User: A tryptophan stands out on one helix of this site, a turn away from a tyrosine. The target is a RimJ/RimL family protein N-acetyltransferase from Saccharothrix, possibly just one domain, and the binder is a nanobody.

Target sequence: MEPVDLKADGFVLDQLTAADAPALLAAVDDDAIGQWLSGYRLPDERAALAFIGYRAWQWAADQRCSWVVRDEDGAIAGEVCLRDLDHHDRNALAVCWTAATHRGRGVAVAALTAALRFGFEEVGLHRVGYRHSVANHASRRVAEKCGFTFEGTLRGAELVHGVHHDLLQWSRLATD

Starting nanobody: EVQLVESGGGLVQAGGSLRLSCVASGIIVSKHVLAWYRQPPGNERDWVATIFGGITEYADSVKGRFTVSRDNAKNTLYLQMNSLEPEDTATYYCWDMLDNIWGQGTLVTVSS

Backbone model:
């Protein structure tokens, strides 16, 4: 599918371009992002360009809907994604992160709310899941504020630095 | 667990060829963003080539001489290196962007 830009309460959700590679690299060079999310440890600007190209390819391949979240000045405030698109069961998983410079400003809640609307109304999803480490309290607050329903604990569901960790599983349905 | 294991490095005369292999486990190479990097002796790691979704990209210094490819049945990434120059002497690493995993490297030495 072709990318679609979204608006989200003081933020613009659009697509990364090659010009964003230095700013992307700087934004994901952050211990909090790397602590919770894999695939965001980028060694150089060339890796950032590959990341940008891969996000565009994933849109075209119907694998992942992704947006960079920009503030009113065009600065990168975060990213929001609907990944693991499943056309048969009409479900996906939501993922988001907020840049260190923009934490505590409601970026993730605003961006994820807009992405959920797109997922249900334009993609025709029935279910969007959301998972985070038990220890990730910021992500728990995002799930609660976005109106996700808690479903349970996924025991030992994620391997991080040689240790399996529990995840909390949340969902939203199109009928909620 | 994700693992990447490089092989095929060695000593070669200038103008010669080598093919490096990167055998992956714990991922499906056709579904990942994979890259070759190299670290010349006493220098920083430099990007060489990237492959994803049928797209390949190369550093200017190797374009036309090096070819990145993959064999999905063997879950293996390749780097075919032709017309080797002494400046190509380095330890070569494969890298998986999605998991941020590096191989241990394979040494290529190009003699004049």
């Amino acid at each position: 599918m072709e990318p679609v830009d979204l608006k989200a309460d003081g933020f613009v959700l659009d697509q990364l371009t090659a010009a964003d590679a230095p700013a992307l690299l700087a934004a994901v060079d952050d211990d909090a992002i790397g602590q919770w999310l894999s695939g965001y440890r980028l060694p150089d600007e060339r890796a950032a360009l590959a990341f940008i190209g891969y996000r565009a390819w994933q849109w075209a391949a119907d694998q992942r809907c992704s947006w960079v979240v920009r503030d009113e000045d065009g600065a990168i405030a975060g990213e929001v994604c609907l990944r693991d698109l499943d056309h048969h069961d009409r479900n996906a998983l939501a993922v988001c992160w907020t840049a260190a410079t923009h934490r505590g400003r409601g970026v993730a809640v605003a961006a994820l709310t807009a992405a959920l609307r797109f997922g249900f109304e334009e993609v025709g999803l029935h279910r969007v899941g959301y998972r985070h480490s038990v220890a990730n309290h910021a992500s728990r607050r995002v799930a609660e504020k976005c109106g996700f329903t808690f479903e349970g604990t996924l025991r030992g569901a994620e391997l991080v630095h040689g240790v399996h960790h529990d995840l909390l599983q949340w969902s939203r349905l199109a009928t909620d | 667990e994700v693992q990447l294991v490089e092989s095929g490095g060695g000593l070669v005369q200038a103008g010669g060829s080598l093919r490096l292999s990167c055998v992956a486990s714990g991922i499906i190479v056709s579904k990942h963003v994979l890259a070759w990097y190299r670290q010349p002796p006493g220098n920083e790691r430099d990007w060489v080539a990237t492959i994803f979704g049928g797209i390949t990209e190369y550093a200017d210094s190797v374009k036309g001489r090096f070819t990145v490819s993959r064999d999905n049945a063997k879950n293996t990434l390749y780097l075919q290196m032709n017309s080797l120059e002494p400046e190509d002497t380095a330890t070569y690493y494969c890298w998986d962007m999605l998991d941020n995993i590096w191989g241990q490297g394979t040494l290529v030495t190009v003699s004049s």

How do they fit together?

Reply: All structures and outcomes here come from a structural model, so they are plausible predictions that no experiment has checked. Numbering is sequential along each chain, with no antibody scheme.

That helix carries the target's Tyr54 and Trp57, and the nanobody's Phe52 lies against both. The nanobody's CDR3 and framework meet the target loop running from Gly39 to Asp44, and a further target loop, around His161, lies nearby.

User: The first step is p.Asn100Gln, in the nanobody's CDR3. What happens?

Reply: The swap is expected to hurt. Asn100 rests against the target's Arg41. Glutamine keeps that contact, hydrogen bonds to the Arg41 backbone and reaches the target's Gly39, while the binder's Tyr37 picks up the target's Pro43. These gains don't explain the decline, and asparagine stays.

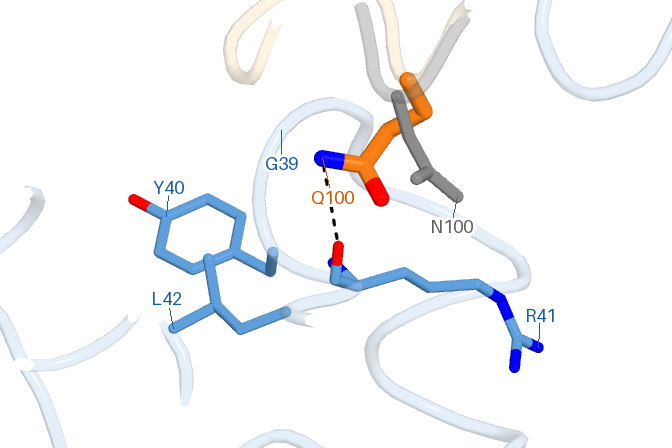
The p.Asn100Gln swap near target Gly39 and Arg41, with the old side chain gray, the new one orange and target residues blue. These views use one predicted model apiece and draw its polar contacts as dashes; only those that persist from model to model count as bonds in the text.

User: What about p.Phe52Leu, in CDR2?

Reply: The modelled interaction gets much weaker. Phe52 covers the target's Gly53, Tyr54 and Trp57, whereas with leucine the model cannot place the binder reliably. Glycine leaves a flat patch on a helix, which probably suits a ring better than a branched chain.

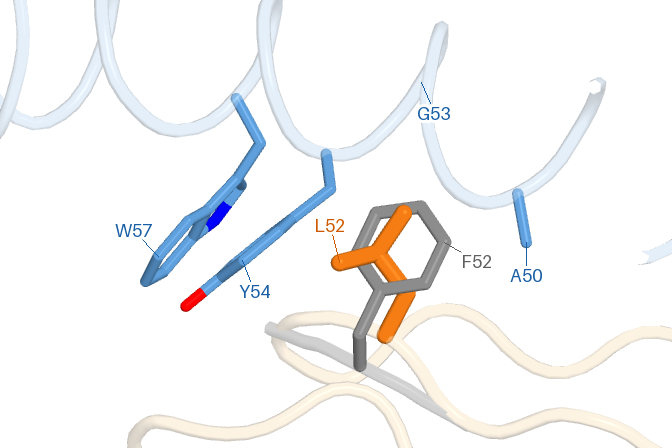
The p.Phe52Leu swap with target Gly53, Tyr54 and Trp57.

User: And p.Phe52Glu?

Reply: This is a far poorer predicted binder, with no dependable binding arrangement. Glutamate removes the ring and would bring a charge against the target's aromatic patch, where shedding water is probably costly.

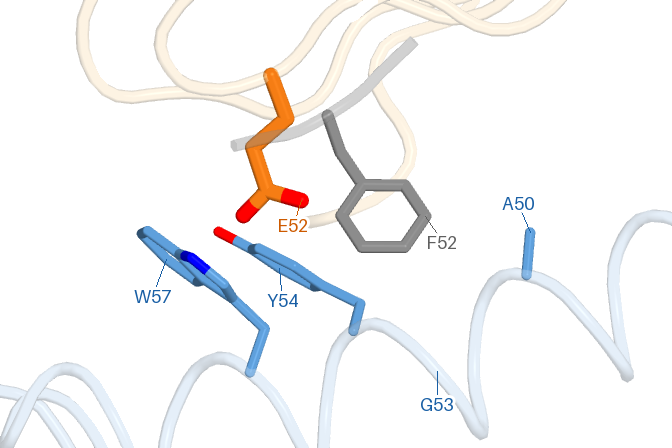
Target Gly53, Tyr54 and Trp57 around p.Phe52Glu.

User: How does p.Asn100His fare?

Reply: It is predicted to be very harmful. Asparagine's contact with the target's Arg41 gives way to an uncertain complex. Histidine can also hydrogen bond, but its ring is bulkier and may fit this loop badly.

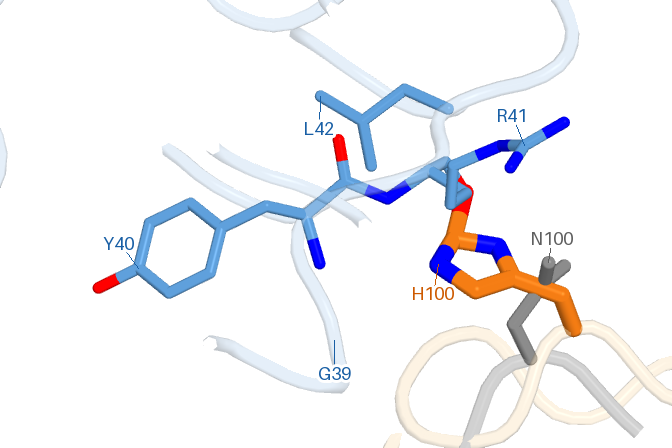
The p.Asn100His swap beside target Gly39, Tyr40 and Arg41.

User: What does p.Asn100Arg do?

Reply: Expect it to hurt badly. The model no longer settles on a bound position. A long, positively charged side chain would sit beside the target's own Arg41, so repulsion is a plausible contributor.

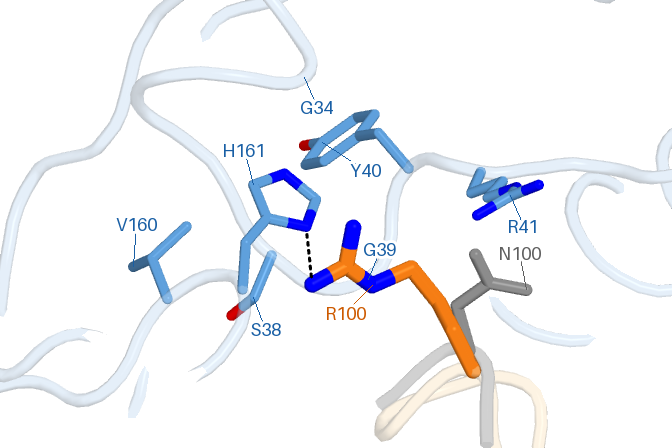
The p.Asn100Arg swap with target Ser38, Arg41 and His161.

User: And lysine, p.Asn100Lys?

Reply: The modelled interaction again weakens sharply, and the placement is unreliable. Lysine is slimmer than arginine, but it brings the same charge toward the target's Arg41.

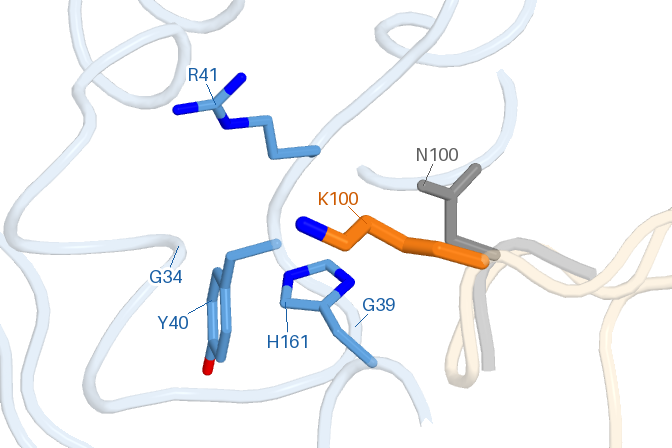
Target Gly39, Arg41 and His161 around p.Asn100Lys.

User: What comes of p.Asn100Tyr?

Reply: It gives a poorer predicted binder. Tyrosine lies against the target's Arg41, as asparagine does, and gains no other partner. Aromatic rings often pair well with arginine, but the shared contact doesn't explain why this one does worse.

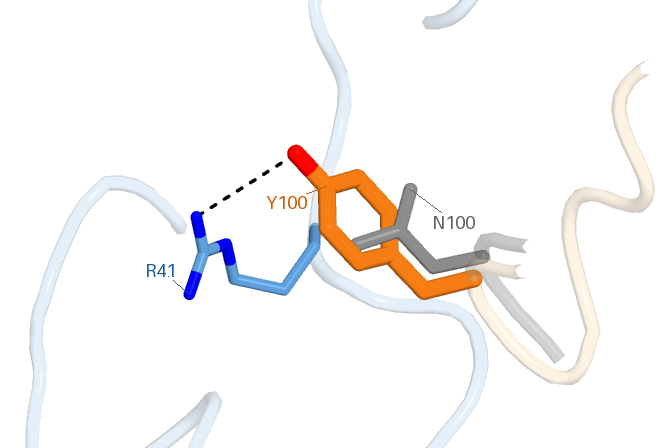
The p.Asn100Tyr swap next to target Arg41.

User: The next step changes the nanobody's own Gly53, in CDR2. How does p.Gly53Asp do?

Reply: It is predicted to do a great deal of harm. The glycine only grazes the target's Trp57, and with aspartate no trustworthy complex emerges. There may be little room for a side chain, or the CDR2 turn may need glycine's backbone freedom.

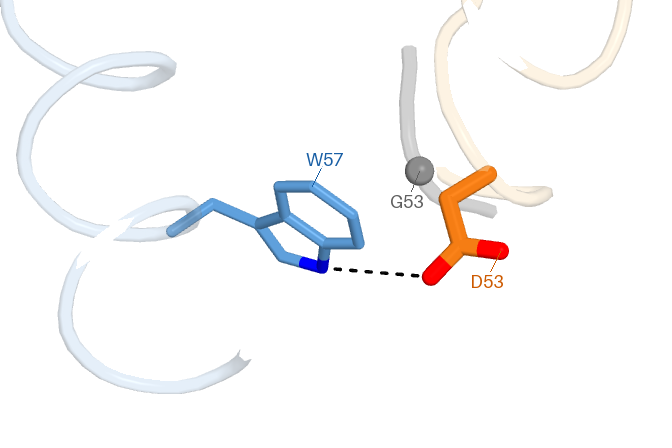
The p.Gly53Asp swap next to target Trp57.

User: Back in CDR3, what about p.Asn100Leu?

Reply: This is a much poorer predicted binder, and its position on the target is uncertain. Leucine is close to asparagine in size but cannot hydrogen bond through its side chain, which suggests that polarity matters beside the target's Arg41.

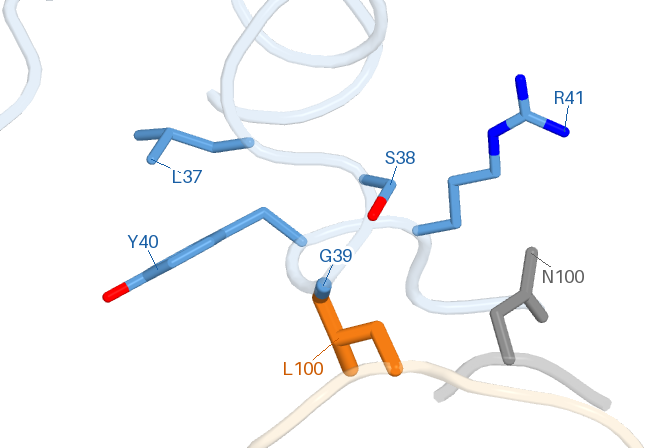
The p.Asn100Leu swap with target Ser38, Gly39 and Arg41.

User: And p.Gly53Leu in the binder?

Reply: The swap is expected to hurt severely. Leucine might in principle extend glycine's light touch on the target's Trp57, yet the model finds no convincing fit. Since charged and greasy replacements both suffer, space or backbone shape seems the likelier constraint.

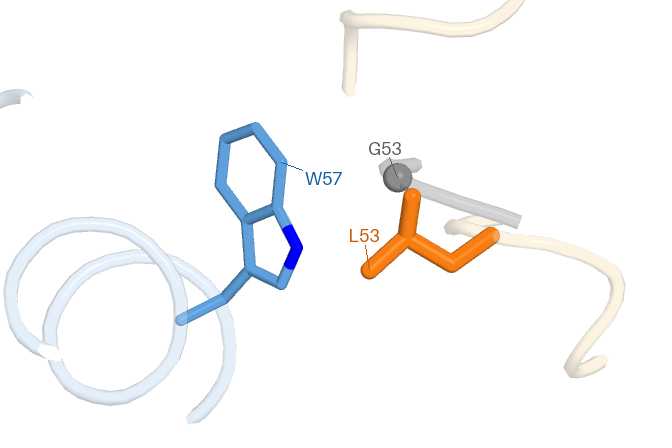
Target Trp57 beside p.Gly53Leu.

User: What happens with p.Val33Tyr, in CDR1?

Reply: The modelled interaction becomes far weaker. Val33 sits against the target's Tyr54, and with tyrosine in its place the complex is poorly defined. The larger side chain probably crowds a spot that valine already fills.

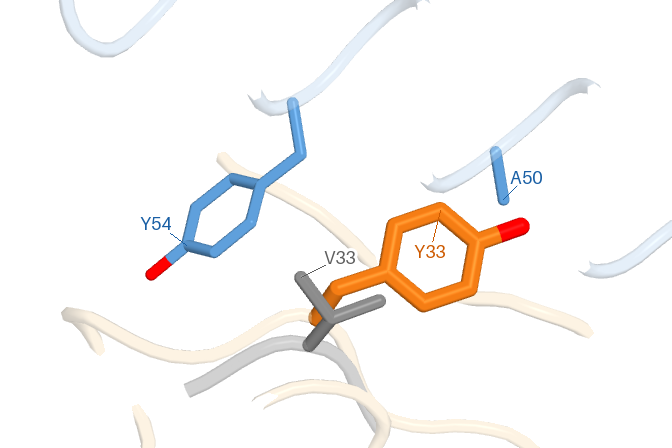
The p.Val33Tyr swap with target Ala50 and Tyr54.

User: How about p.Asn100Asp?

Reply: This one is expected to help. Aspartate keeps the contact with the target's Arg41 and also touches its His161. It preserves asparagine's shape while adding a negative charge, which plausibly complements the arginine, although no specific salt bridge shows up. The best design so far now carries Asp100, and the next step starts from it.

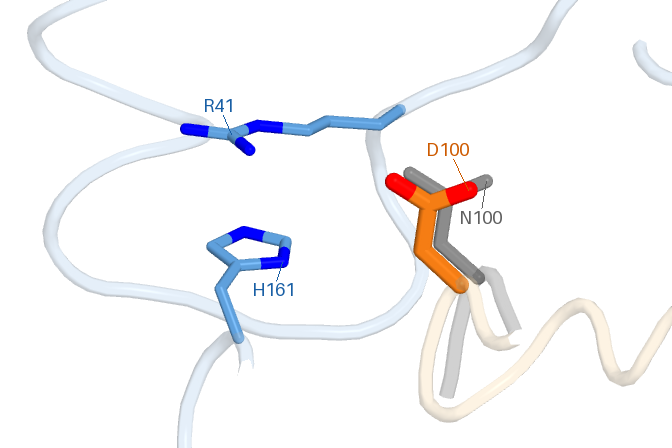
The p.Asn100Asp swap with target Arg41 and His161.

User: What does p.Phe52Met do to that design?

Reply: It makes a much poorer predicted binder. Methionine still meets the target's Gly53 and Tyr54 but loses Trp57, and a backbone hydrogen bond from the binder's Gly53 to that tryptophan also disappears. A flexible hydrophobic chain apparently cannot span the patch as the ring does.

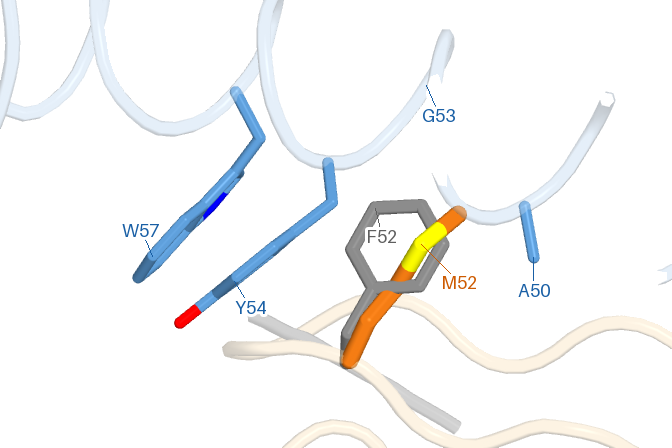
The p.Phe52Met swap with target Gly53, Tyr54 and Trp57.

User: And p.Asp99Gln, in CDR3?

Reply: The modelled interaction gets stronger. Asp99 only brushes the target's His161. Glutamine hydrogen bonds to the backbone of the target's Leu159, His161 and Gly162 and lies against Leu159, while the binder's Met97 gains the target's Ala50. Glutamine is longer and can both donate and accept hydrogen bonds, which likely suits this stretch of backbone. Gln99 joins Asp100 in the best design so far.

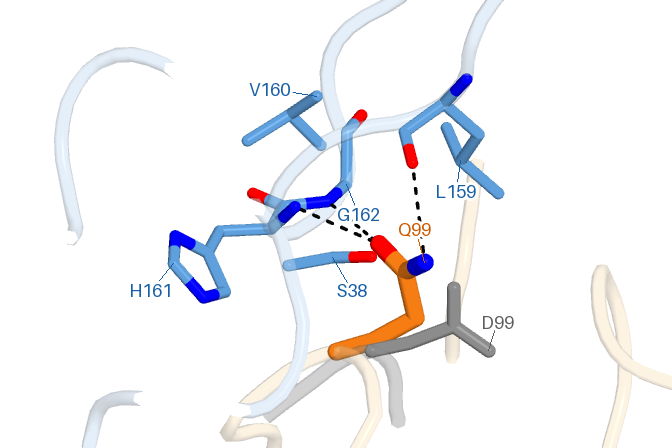
The p.Asp99Gln swap with target Leu159, His161 and Gly162.

User: With both in place, how does p.Phe52Asn fare?

Reply: It is predicted to be highly harmful. Asparagine hydrogen bonds to the backbone of the target's Ala50 and keeps Tyr54, but gives up the target's Gly53 and Trp57.

The surroundings shift too. The binder's Lys31, Met97 and Leu98 gain contacts with the target's Tyr54. Meanwhile the binder's Ile55 leaves Trp57, Met97 leaves Ala50, and Leu98 loses its backbone hydrogen bond to the target's Ser38. The new contacts seem unable to make up for the ring's coverage.

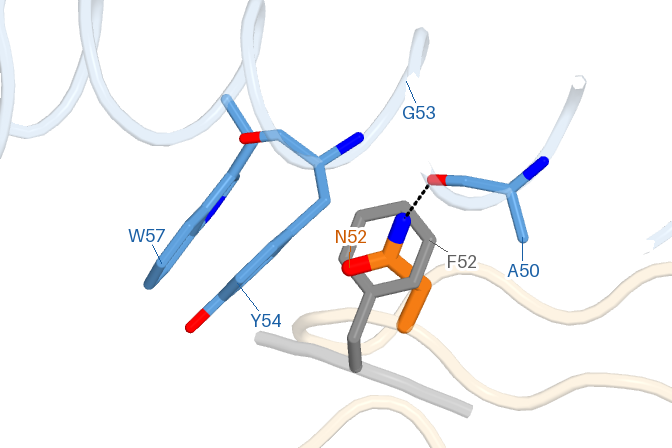
Target Ala50, Gly53, Tyr54 and Trp57 around p.Phe52Asn.

User: What about p.Gly53Ser in the nanobody?

Reply: The modelled interaction gets weaker. Serine makes fuller contact with the target's Trp57 than glycine does, so the contacts alone don't account for this. A milder penalty for a small side chain fits the idea of a tight or glycine-dependent turn, and glycine stays.

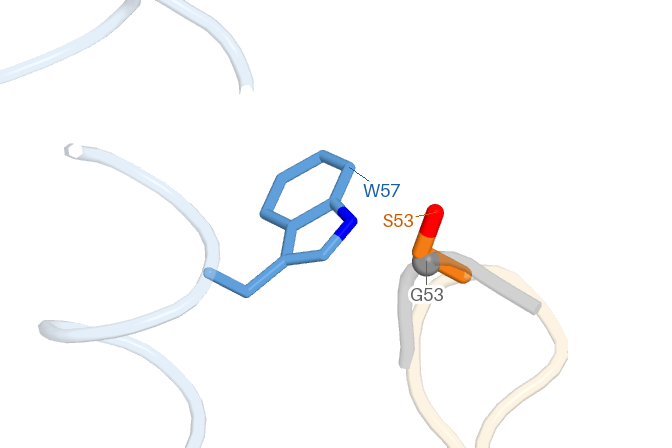
The p.Gly53Ser swap next to target Trp57.

User: What is the effect of p.Ile101Asn, in CDR3?

Reply: It is predicted to be harmless, though no help either. Neither isoleucine nor asparagine keeps a lasting contact with the target. The binder's Val2 loses its contact with the target's Leu159, at no evident cost. The swap is not carried forward.

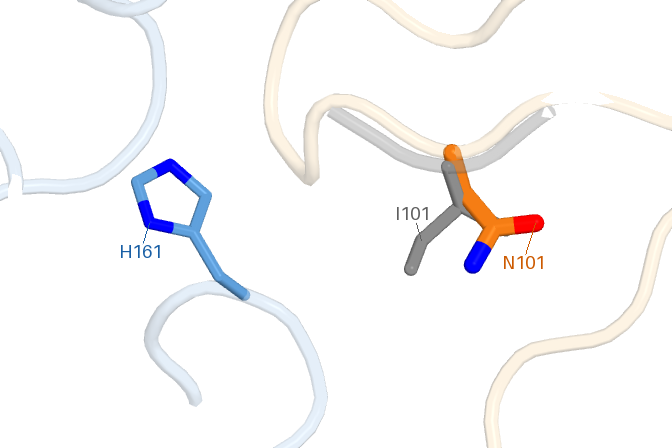
The p.Ile101Asn swap with target His161.

User: And p.Ile101Val?

Reply: Predicted binding is essentially unchanged. Valine also forms no persistent target contact, and the binder's Val2 again slips off the target's Leu159. Polar and hydrophobic replacements behave alike, probably because this side chain contributes little to the interface. Isoleucine stays.

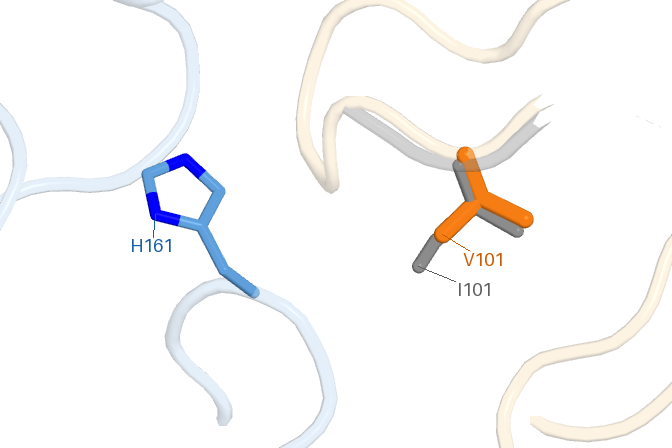
The p.Ile101Val swap with target His161.

User: Which design is best overall?

Reply: The one carrying p.Asn100Asp and p.Asp99Gln. It is a far better predicted binder than the starting nanobody, and its interface is modelled with confidence.

Final nanobody: EVQLVESGGGLVQAGGSLRLSCVASGIIVSKHVLAWYRQPPGNERDWVATIFGGITEYADSVKGRFTVSRDNAKNTLYLQMNSLEPEDTATYYCWDMLQDIWGQGTLVTVSS

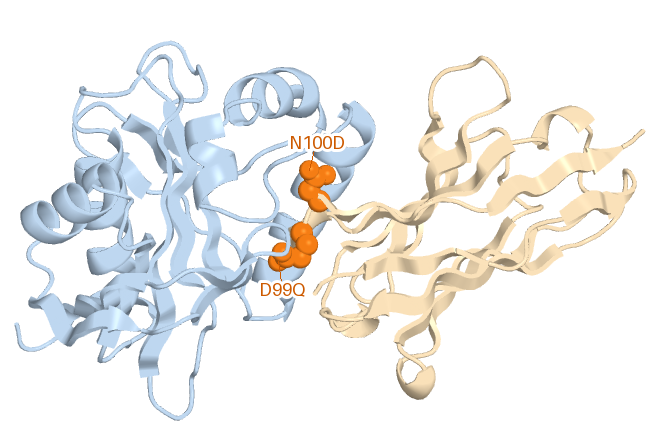
The whole final complex, with the target pale blue, the binder pale orange and the side chains that differ from the start as orange spheres.

User: So what does this target want from a binder?

Reply: On the target's helix, the predictions favor an aromatic ring at binder position 52, spanning the target's Gly53, Tyr54 and Trp57. Only phenylalanine has been modelled as a ring there, and leucine, methionine, glutamate and asparagine all fall far short of it. They also favor glycine at binder position 53, and compact valine over tyrosine at 33.

At the target's loops, they favor a short, acidic side chain at binder position 100, beside Arg41, and glutamine at 99 to hydrogen bond with the backbone around Leu159, His161 and Gly162. Positive, bulky or greasy residues at 100 are best avoided, and even glutamine is disfavored there. Position 101 appears tolerant.

The rest of the modelled interface is untested by swaps. The binder's Tyr37 hydrogen bonds to the target's Asp44, and the backbone of its Leu98 bonds to Ser38 and Gly39. Its Val2, Trp47, Ile55, Trp95, Met97 and Trp102 supply hydrophobic contacts, with Trp95 and Trp102 both against the target's Pro43.

Extra contacts alone do not guarantee a gain. The predictions favor keeping the aromatic patch covered while matching charge and hydrogen bonding to the target's loops.